A minibinder against a Bacillaceae dienelactone hydrolase

A glycine, the one residue without a side chain, lay in the middle of a loop at this site on dienelactone hydrolase from Bacillaceae. Beside the loop ran a short strand and a helical surface of mixed polar and hydrophobic character. The binder was a 72-residue miniprotein. All structures and outcomes described here were computed, and none came from an assay.

Target sequence: MNNCEVQNTTILVIHEIYGINNHIKDICNNLKESGFTVICPNLLGKTENFCYEDENKAYRHFVDMIGFEFAADQIITLAKELRSSSSNFYILGFSIGATIAWLCSKYNRLFDGVIGFYGSRIRDYLEVIPQCETLLFFPMKEKSFDPDIIINKLNTKNMTQIIQVEGVHGFTDQSTPYYDQASSEYCYQEMFDFILKQNHKKRNKRKLNNQS

Starting binder sequence: MRYRILLVFEADDSITLLVENVDTGEPRLVRLSLSTDKGKVREIPIEDSDYEVYLSEDEAEVDGVFELKRAS

Modelled complex:
Amino acid sequence: MNNCEVQNTTILVIHEIYGINNHIKDICNNLKESGFTVICPNLLGKTENFCYEDENKAYRHFVDMIGFEFAADQIITLAKELRSSSSNFYILGFSIGATIAWLCSKYNRLFDGVIGFYGSRIRDYLEVIPQCETLLFFPMKEKSFDPDIIINKLNTKNMTQIIQVEGVHGFTDQSTPYYDQASSEYCYQEMFDFILKQNHKKRNKRKLNNQS
Amino acid sequence: MRYRILLVFEADDSITLLVENVDTGEPRLVRLSLSTDKGKVREIPIEDSDYEVYLSEDEAEVDGVFELKRAS
Repeated sequence: MNNCEVQNTTILVIHEIYGINNHIKDICNNLKESGFTVICPNLLGKTENFCYEDENKAYRHFVDMIGFEFAADQIITLAKELRSSSSNFYILGFSIGATIAWLCSKYNRLFDGVIGFYGSRIRDYLEVIPQCETLLFFPMKEKSFDPDIIINKLNTKNMTQIIQVEGVHGFTDQSTPYYDQASSEYCYQEMFDFILKQNHKKRNKRKLNNQS
Repeated sequence: MRYRILLVFEADDSITLLVENVDTGEPRLVRLSLSTDKGKVREIPIEDSDYEVYLSEDEAEVDGVFELKRAS
């Protein structure tokens, strides 16, 4: 692997309904250890996170006080201020963060790629037409809906790749009984391969033709 | 000029703010250092800026409004 392409890559990480908890911190730290530049804004509007026991409260706070479209608009504004023509730039979201990342995919020339894990509410935003390569991970089962329904509709979208794995919502979170190590490791490897593939394609498009 | 804080995040040894101009809506990044003054943040590392910002902890929160003034 070309470590220069990793070191010249920024990943904007979008957290779940609970805030920047240990799950998100571990993700960010692992990405930093791999050589990525990582930015993870706090979307809760407050410093205190929600516990997993407060799931309904956390979800109500997000929906009632923030909202998917407002959060996406803030992230787009941040991304426009962060991006650089000389670096690679990705957005990576989990749960509500994946739906926010999906909403951000409609903007041209902003992200080199969009990555989402178990973005169940993407089903509410199927009108989005991605303008960059988009990689979405879904589990085999969800409590409130059949993932196959969303996958069938998303498979008709250009620039959209879907990978379905064993497990349930939150299968990447080691802090919960939902954790599935094999699925989590497979998805992260697919994500790394996706990023490096897109970085390579971008580099090749810019190369001078005299020596090719 | 007056700015509203949209997002707060940490980078290196500093807090970074995404802010918007309250009159025009124009966004910008403001990087603050906490290392020089207790309870205040003094430095704006905007590329061509000679501005500085002094915020209390209460003022450096989302939806907080502050004034960006030239360093004297």

At the outset, the binder's first three strands lay mainly against the target's helical residues Gln74, Thr77, Leu78 and Glu81. Each design was made from the best one so far, the incumbent, and compared with it.

1. Four binder mutations came together: isoleucine in place of Leu7, leucine in place of Phe9, phenylalanine in place of Leu18 and tyrosine in place of Leu29. The original strand residues had collectively touched the target's Ile39, Gln74, Thr77, Leu78 and Glu81. The predicted effect was strongly negative, and no reliable pose emerged. Reshaping so much of the surface around target Leu78 probably spoiled the fit, though no single mutation could be blamed.

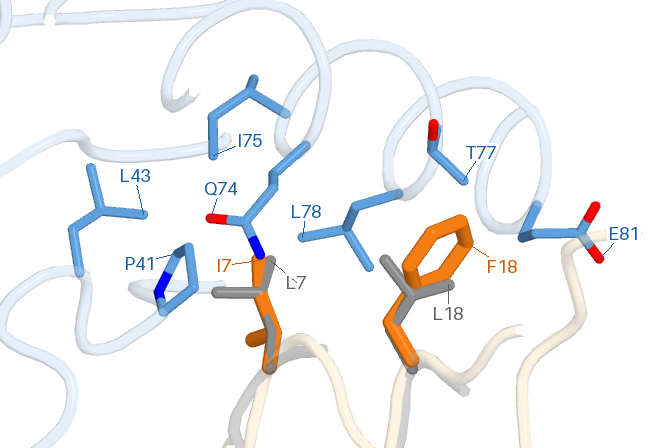
Phenylalanine at 18 and isoleucine at 7, laid onto the earlier pose near target Gln74, Thr77 and Leu78, with old side chains gray, new ones orange and target residues blue. The close-ups each come from a single predicted structure, whose polar contacts are dashed; the text goes by what most predictions agree on, which may be fewer bonds.

2. Tyrosine was put in place of Phe9, a first-strand residue resting on the target's Ile39 and Leu78. The modelled interface improved, and this design became the incumbent. The ring kept Ile39 and now met target Pro41 instead of Leu78. Aromatic rings pack well against proline, and the hydroxyl may have suited a partly exposed position.

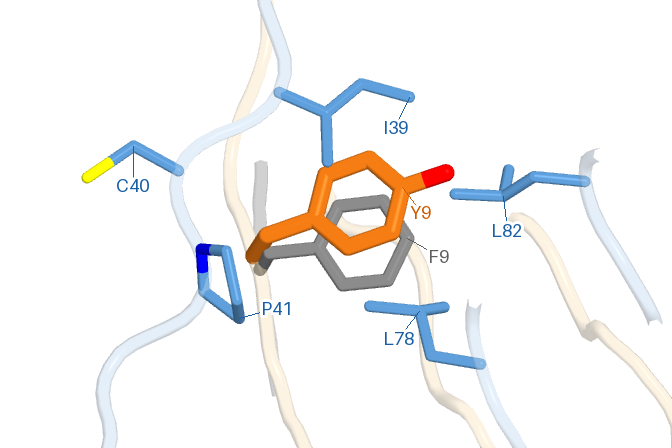
Tyrosine in place of Phe9, with target Ile39, Pro41 and Leu78.

3. Tryptophan was tried in place of Ser49, a binder loop residue with no persistent target contact. The calculation strongly disfavored it, and the binder could no longer be placed with confidence. The loop, as it then stood, may have been unable to present so large a ring usefully.

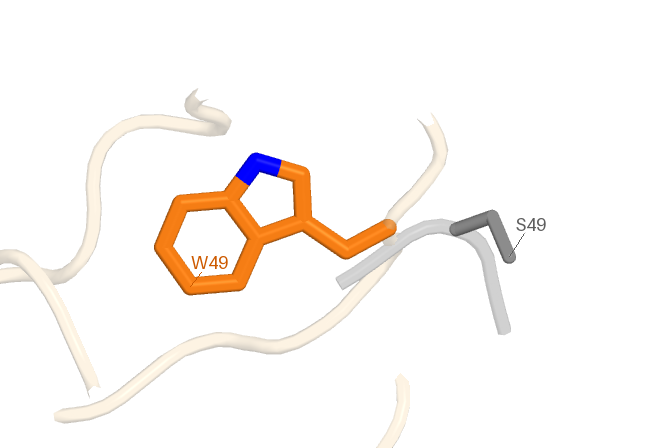
Tryptophan in place of Ser49, with no target residue near enough to draw.

4. Alanine went in place of Leu6, in the first strand, whose backbone had hydrogen-bonded to target Gln74. This was predicted to weaken binding greatly, leaving no dependable pose. Alanine offers the same backbone groups, so the leucine side chain may have been needed to hold the strand in position.

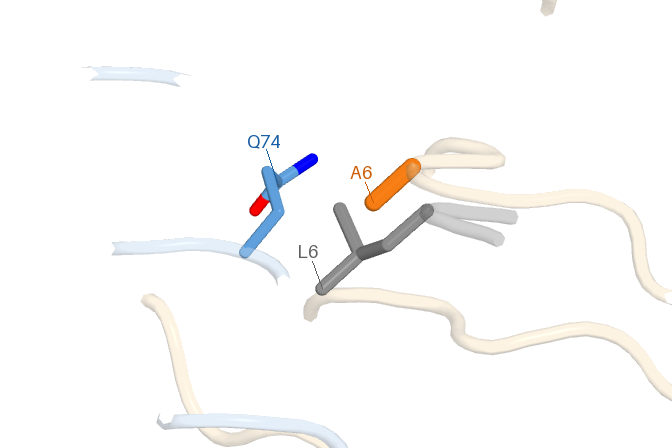
Alanine in place of Leu6, beside target Gln74.

5. This design had threonine in place of Val41, aspartate in place of Ile46, phenylalanine in place of Asp48 and tryptophan in place of Ser49. None of these binder loop residues had held a lasting target contact. The predicted effect was strongly positive, and all four mutations passed into the new incumbent. Asp46 hydrogen-bonded to target Thr47 and to the backbone of target Glu48, despite that residue's like charge. Phe48 lay against the target's Asn42, Gly45, Lys46 and Thr47, and Trp49 against its Leu44, Gly45 and Ile66. Both made backbone hydrogen bonds with Gly45, whose lack of a side chain presumably let them approach closely. Thr41 stayed clear of the target, while binder Leu7 gained target Pro41 and Leu43. Since tryptophan alone had been disfavored, any benefit from it apparently depended on the accompanying mutations.

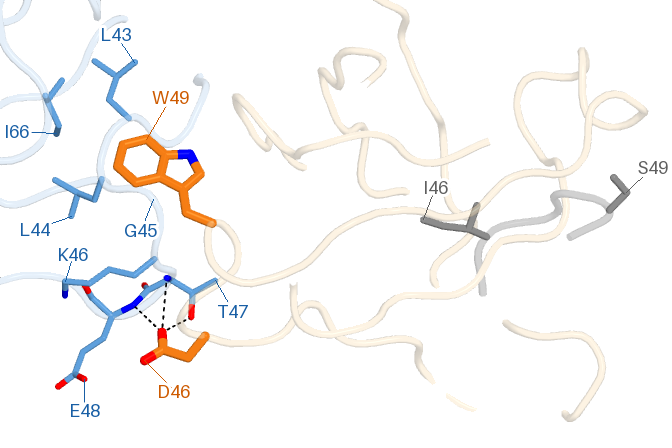
Tryptophan at 49 and aspartate at 46, with the old binder laid onto the new pose beside target Leu44 to Glu48 and Ile66.

6. Isoleucine was put in place of Val19, a second-strand residue that did not engage the target. The predicted effect was essentially neutral, and the incumbent stayed. Isoleucine made no steady contact either, and the exchange of similar branched side chains probably disturbed little.

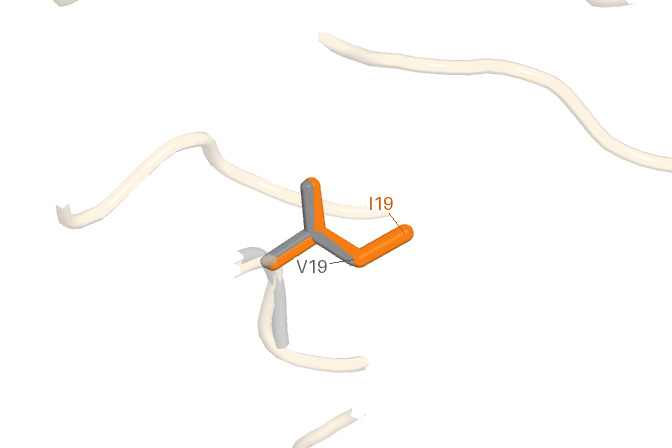
Isoleucine in place of Val19, with no target residue in drawing range.

7. Proline went in place of Val8, in the first strand, which had shared a backbone hydrogen bond with target Asn42. The calculation strongly favored the design, making it the incumbent. Proline kept that bond, necessarily as the acceptor, and also packed against Asn42. Binder Leu7 gained target Ile75 and binder Ile44 gained target Thr47, although Trp49 lost its backbone bond to target Gly45. The rigid ring may have fixed the strand in a shape suited to the site.

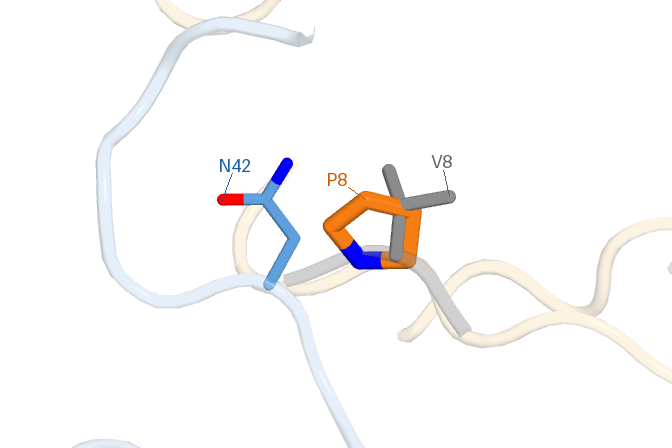
Proline in place of Val8, beside target Asn42.

8. Valine was tried in place of Tyr54, a fourth-strand residue without regular target contact. The modelled interface deteriorated, and the mutation was dropped. Valine was equally uninvolved, so contacts did not explain the result; the ring may have supported the binder's own fold.

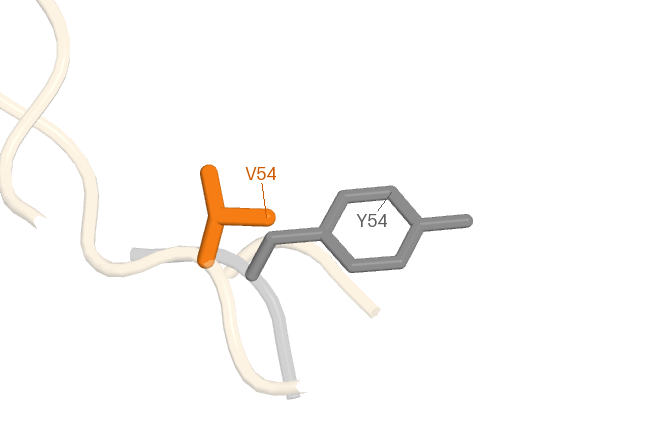
Valine in place of Tyr54, with no target residue close enough to show.

9. Asparagine was put in place of the binder's Glu47, a loop residue lying against target Lys46. The mutation was predicted to weaken binding. Asparagine only grazed the target's Gly45 and Lys46. Being shorter and uncharged, it probably lost both packing and some attraction to the lysine.

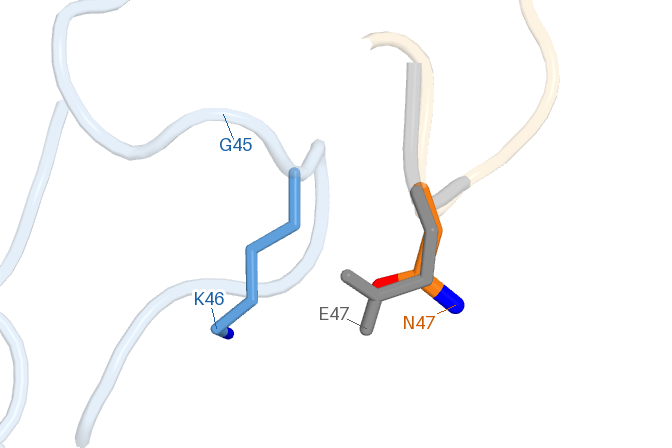
Asparagine in place of Glu47, near target Gly45 and Lys46.

10. Arginine went in place of Asp50, which followed Trp49 in the binder loop and had no stable target contact. The predicted effect was sharply negative. Arginine found no partner, and although Tyr9 picked up target Pro41, Leu7 lost target Ile75, Ile44 lost target Thr47, and Asp46 lost its backbone-to-backbone bond with that threonine. The charge reversal may have unsettled the loop.

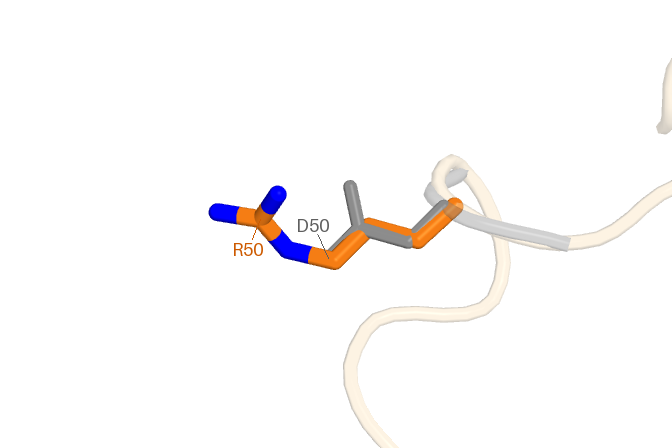
Arginine in place of Asp50, with no target residue near enough to draw.

11. The mutations were tyrosine in place of Leu7, glutamate in place of Pro8, methionine in place of Arg28 and alanine in place of Pro45. Leu7 had nestled among the target's Pro41, Leu43, Gln74, Ile75 and Leu78, and Pro8 had bonded to its Asn42; Arg28 and Pro45 had merely brushed its Glu81 and Thr47, respectively. The design was heavily disfavored by the calculation and yielded no credible pose. Crowding by tyrosine and the loss of two stiffening prolines were plausible causes that could not be separated.

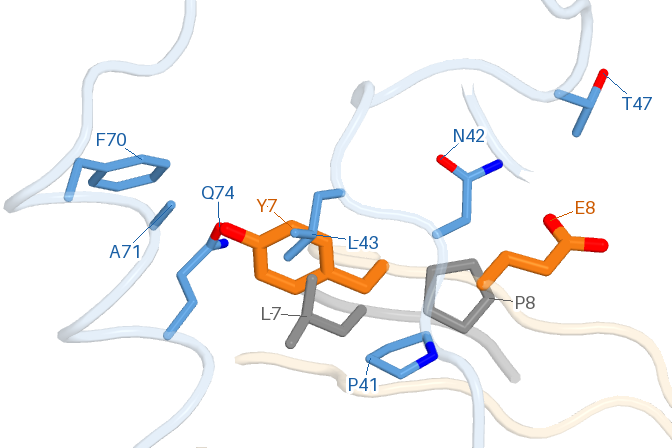
Tyrosine at 7 and glutamate at 8, laid onto the earlier pose near target Pro41, Asn42, Leu43 and Gln74.

12. Glutamate was tried in place of Ala11, a first-strand residue with no sustained target contact. The predicted effect was negative. Glutamate did not engage the target either, and the contacts gave no explanation.

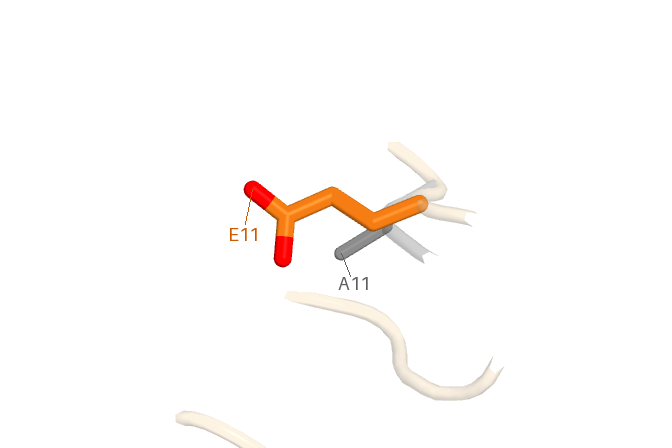
Glutamate in place of Ala11, with no target residue in drawing range.

13. Alanine was put in place of Ile44, the binder loop residue resting on target Thr47. The modelled interface deteriorated markedly. Alanine fell short of the threonine, and Asp46 lost hydrogen bonds to the target's Thr47 and Glu48. New packing of Leu6 on target Gln74 and Pro8 on target Gly45 did not compensate. Isoleucine had probably braced the loop so that Asp46 could bond.

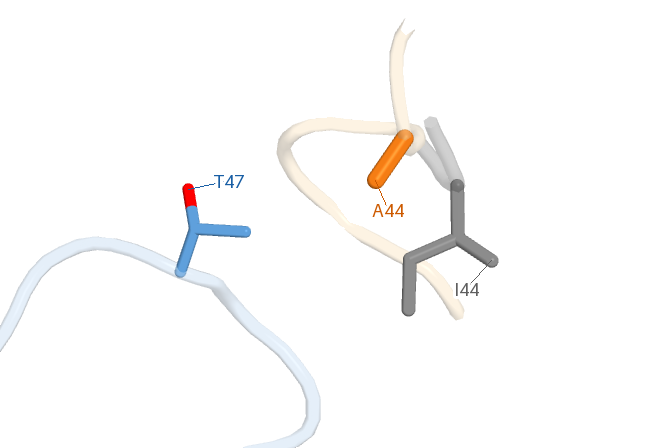
Alanine in place of Ile44, beside target Thr47.

14. Alanine went in place of Asp23, a binder loop residue that made no steady contact with the target. The calculation disfavored the change. With alanine also out of contact, the cause was unclear, though aspartates often stabilize turns.

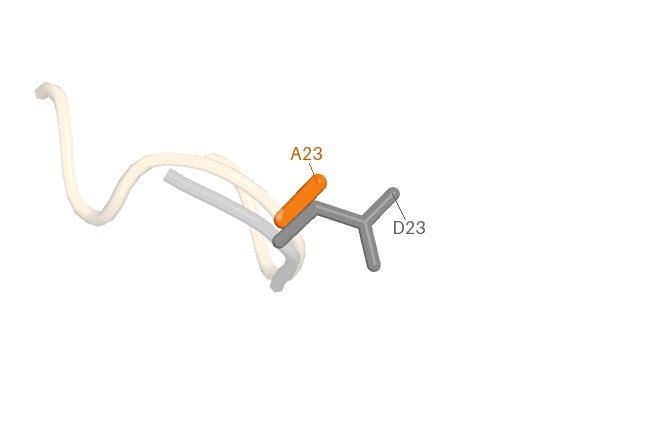
Alanine in place of Asp23, with no target residue close enough to show.

15. This design combined arginine in place of Pro8, methionine in place of Leu29, lysine in place of Glu47 and asparagine in place of Phe48. The first three had touched the target's Asn42, Glu81 and Lys46, respectively, and Phe48 had spanned its loop around Gly45. The set was predicted to weaken binding substantially. Arg8 preserved the Asn42 contacts and Met29 added target Leu78, but Lys47 scarcely reached the target and Asn48 held only Gly45. Binder Leu7, Ile44 and Asp46 also shed contacts. Losing the aromatic ring and placing lysine near target Lys46 may both have contributed.

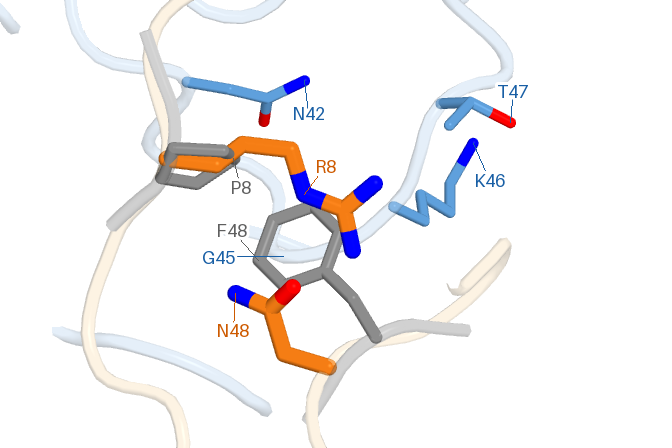
Asparagine at 48 and arginine at 8, with target Asn42, Gly45, Lys46 and Thr47.

16. Glutamate was put in place of both Leu7 and Asp46, with lysine in place of Glu47 and leucine in place of Phe48. Leu7 had filled a largely hydrophobic hollow on the target, while the other three had gripped its loop. The predicted effect was severely negative, with no trustworthy pose. Burying a charge at position 7 was probably costly, but the loop mutations could have mattered as much.

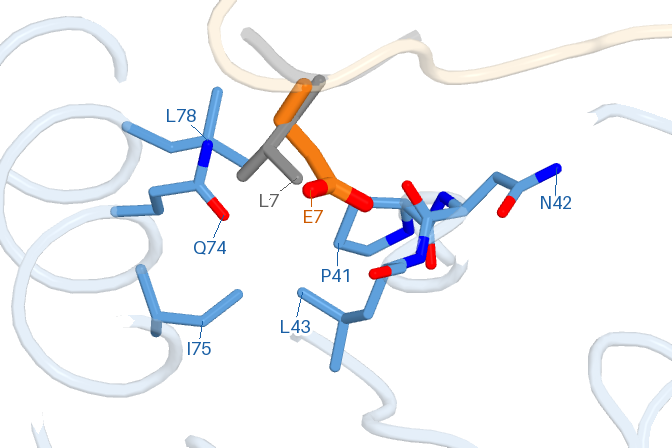
Glutamate in place of Leu7, laid onto the earlier pose among target Pro41, Leu43, Ile75 and Leu78.

17. The mutations were aspartate in place of Leu18, threonine in place of Leu29, glutamine in place of Glu47 and methionine in place of Phe48. Leu18 had covered the target's Thr77 and Leu78, Leu29 its Glu81, and the other two its loop. The calculation strongly disfavored the design and settled on no clear pose. Packing on the helix and the loop had probably been eroded together.

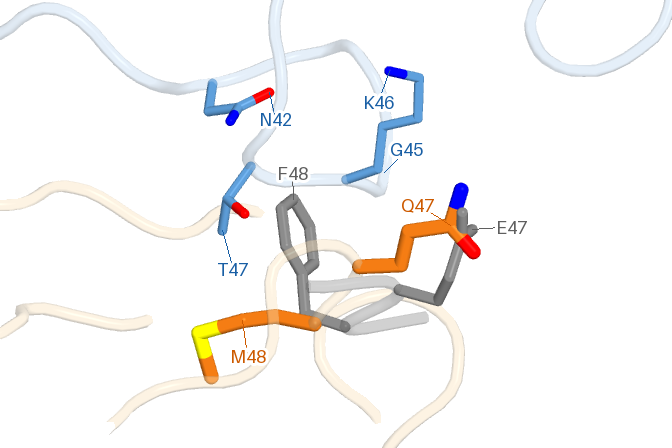
Methionine at 48 and glutamine at 47, laid onto the earlier pose near target Asn42, Gly45, Lys46 and Thr47.

Design 7 was the best overall, with a confidently modelled interface and far stronger predicted binding than the start. It carried Pro8, Tyr9, Thr41, Asp46, Phe48 and Trp49.

Final binder sequence: MRYRILLPYEADDSITLLVENVDTGEPRLVRLSLSTDKGKTREIPDEFWDYEVYLSEDEAEVDGVFELKRAS

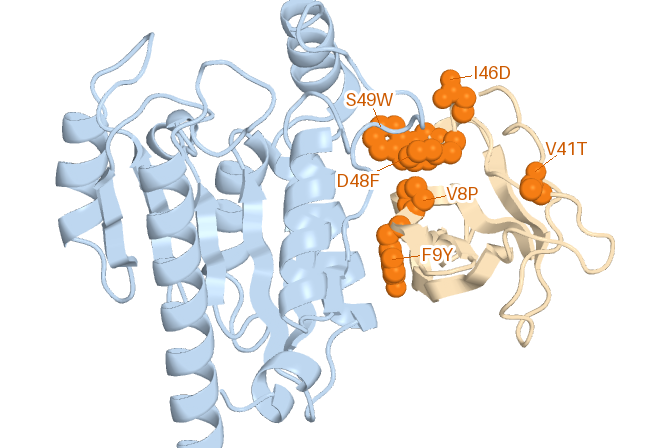
The final complex, with the target pale blue, the binder pale orange and side chains that differ from the start as orange spheres.

The predictions favored a binder that held both the target's helical surface and its glycine loop. On the strands, they favored leucine at 7 in the hollow lined by target Pro41, Leu43, Ile75 and Leu78, proline at 8 against target Asn42, and tyrosine at 9, which finally rested on target Ile39 and Leu78. Leucines at 18 and 29 covered the helix, though neither was varied alone.

In the binder loop, they favored Ile44 and a hydrogen-bonding Asp46 at target Thr47, and Glu47 beside target Lys46. Aromatic Phe48 and Trp49 lay around target Gly45, with the tryptophan reaching target Ile66 and Phe70. Asp46, Phe48 and Trp49 were supported only as part of a group.

The calculations argued against trimming Leu6 or Ile44, shortening and neutralizing Glu47, reversing the charge at 50, or adding Trp49 alone. Combinations that replaced Leu7 or Phe48 were also disfavored. Even Ala11, Asp23 and Tyr54, which had no steady target contact, were better kept than replaced with the residues tried.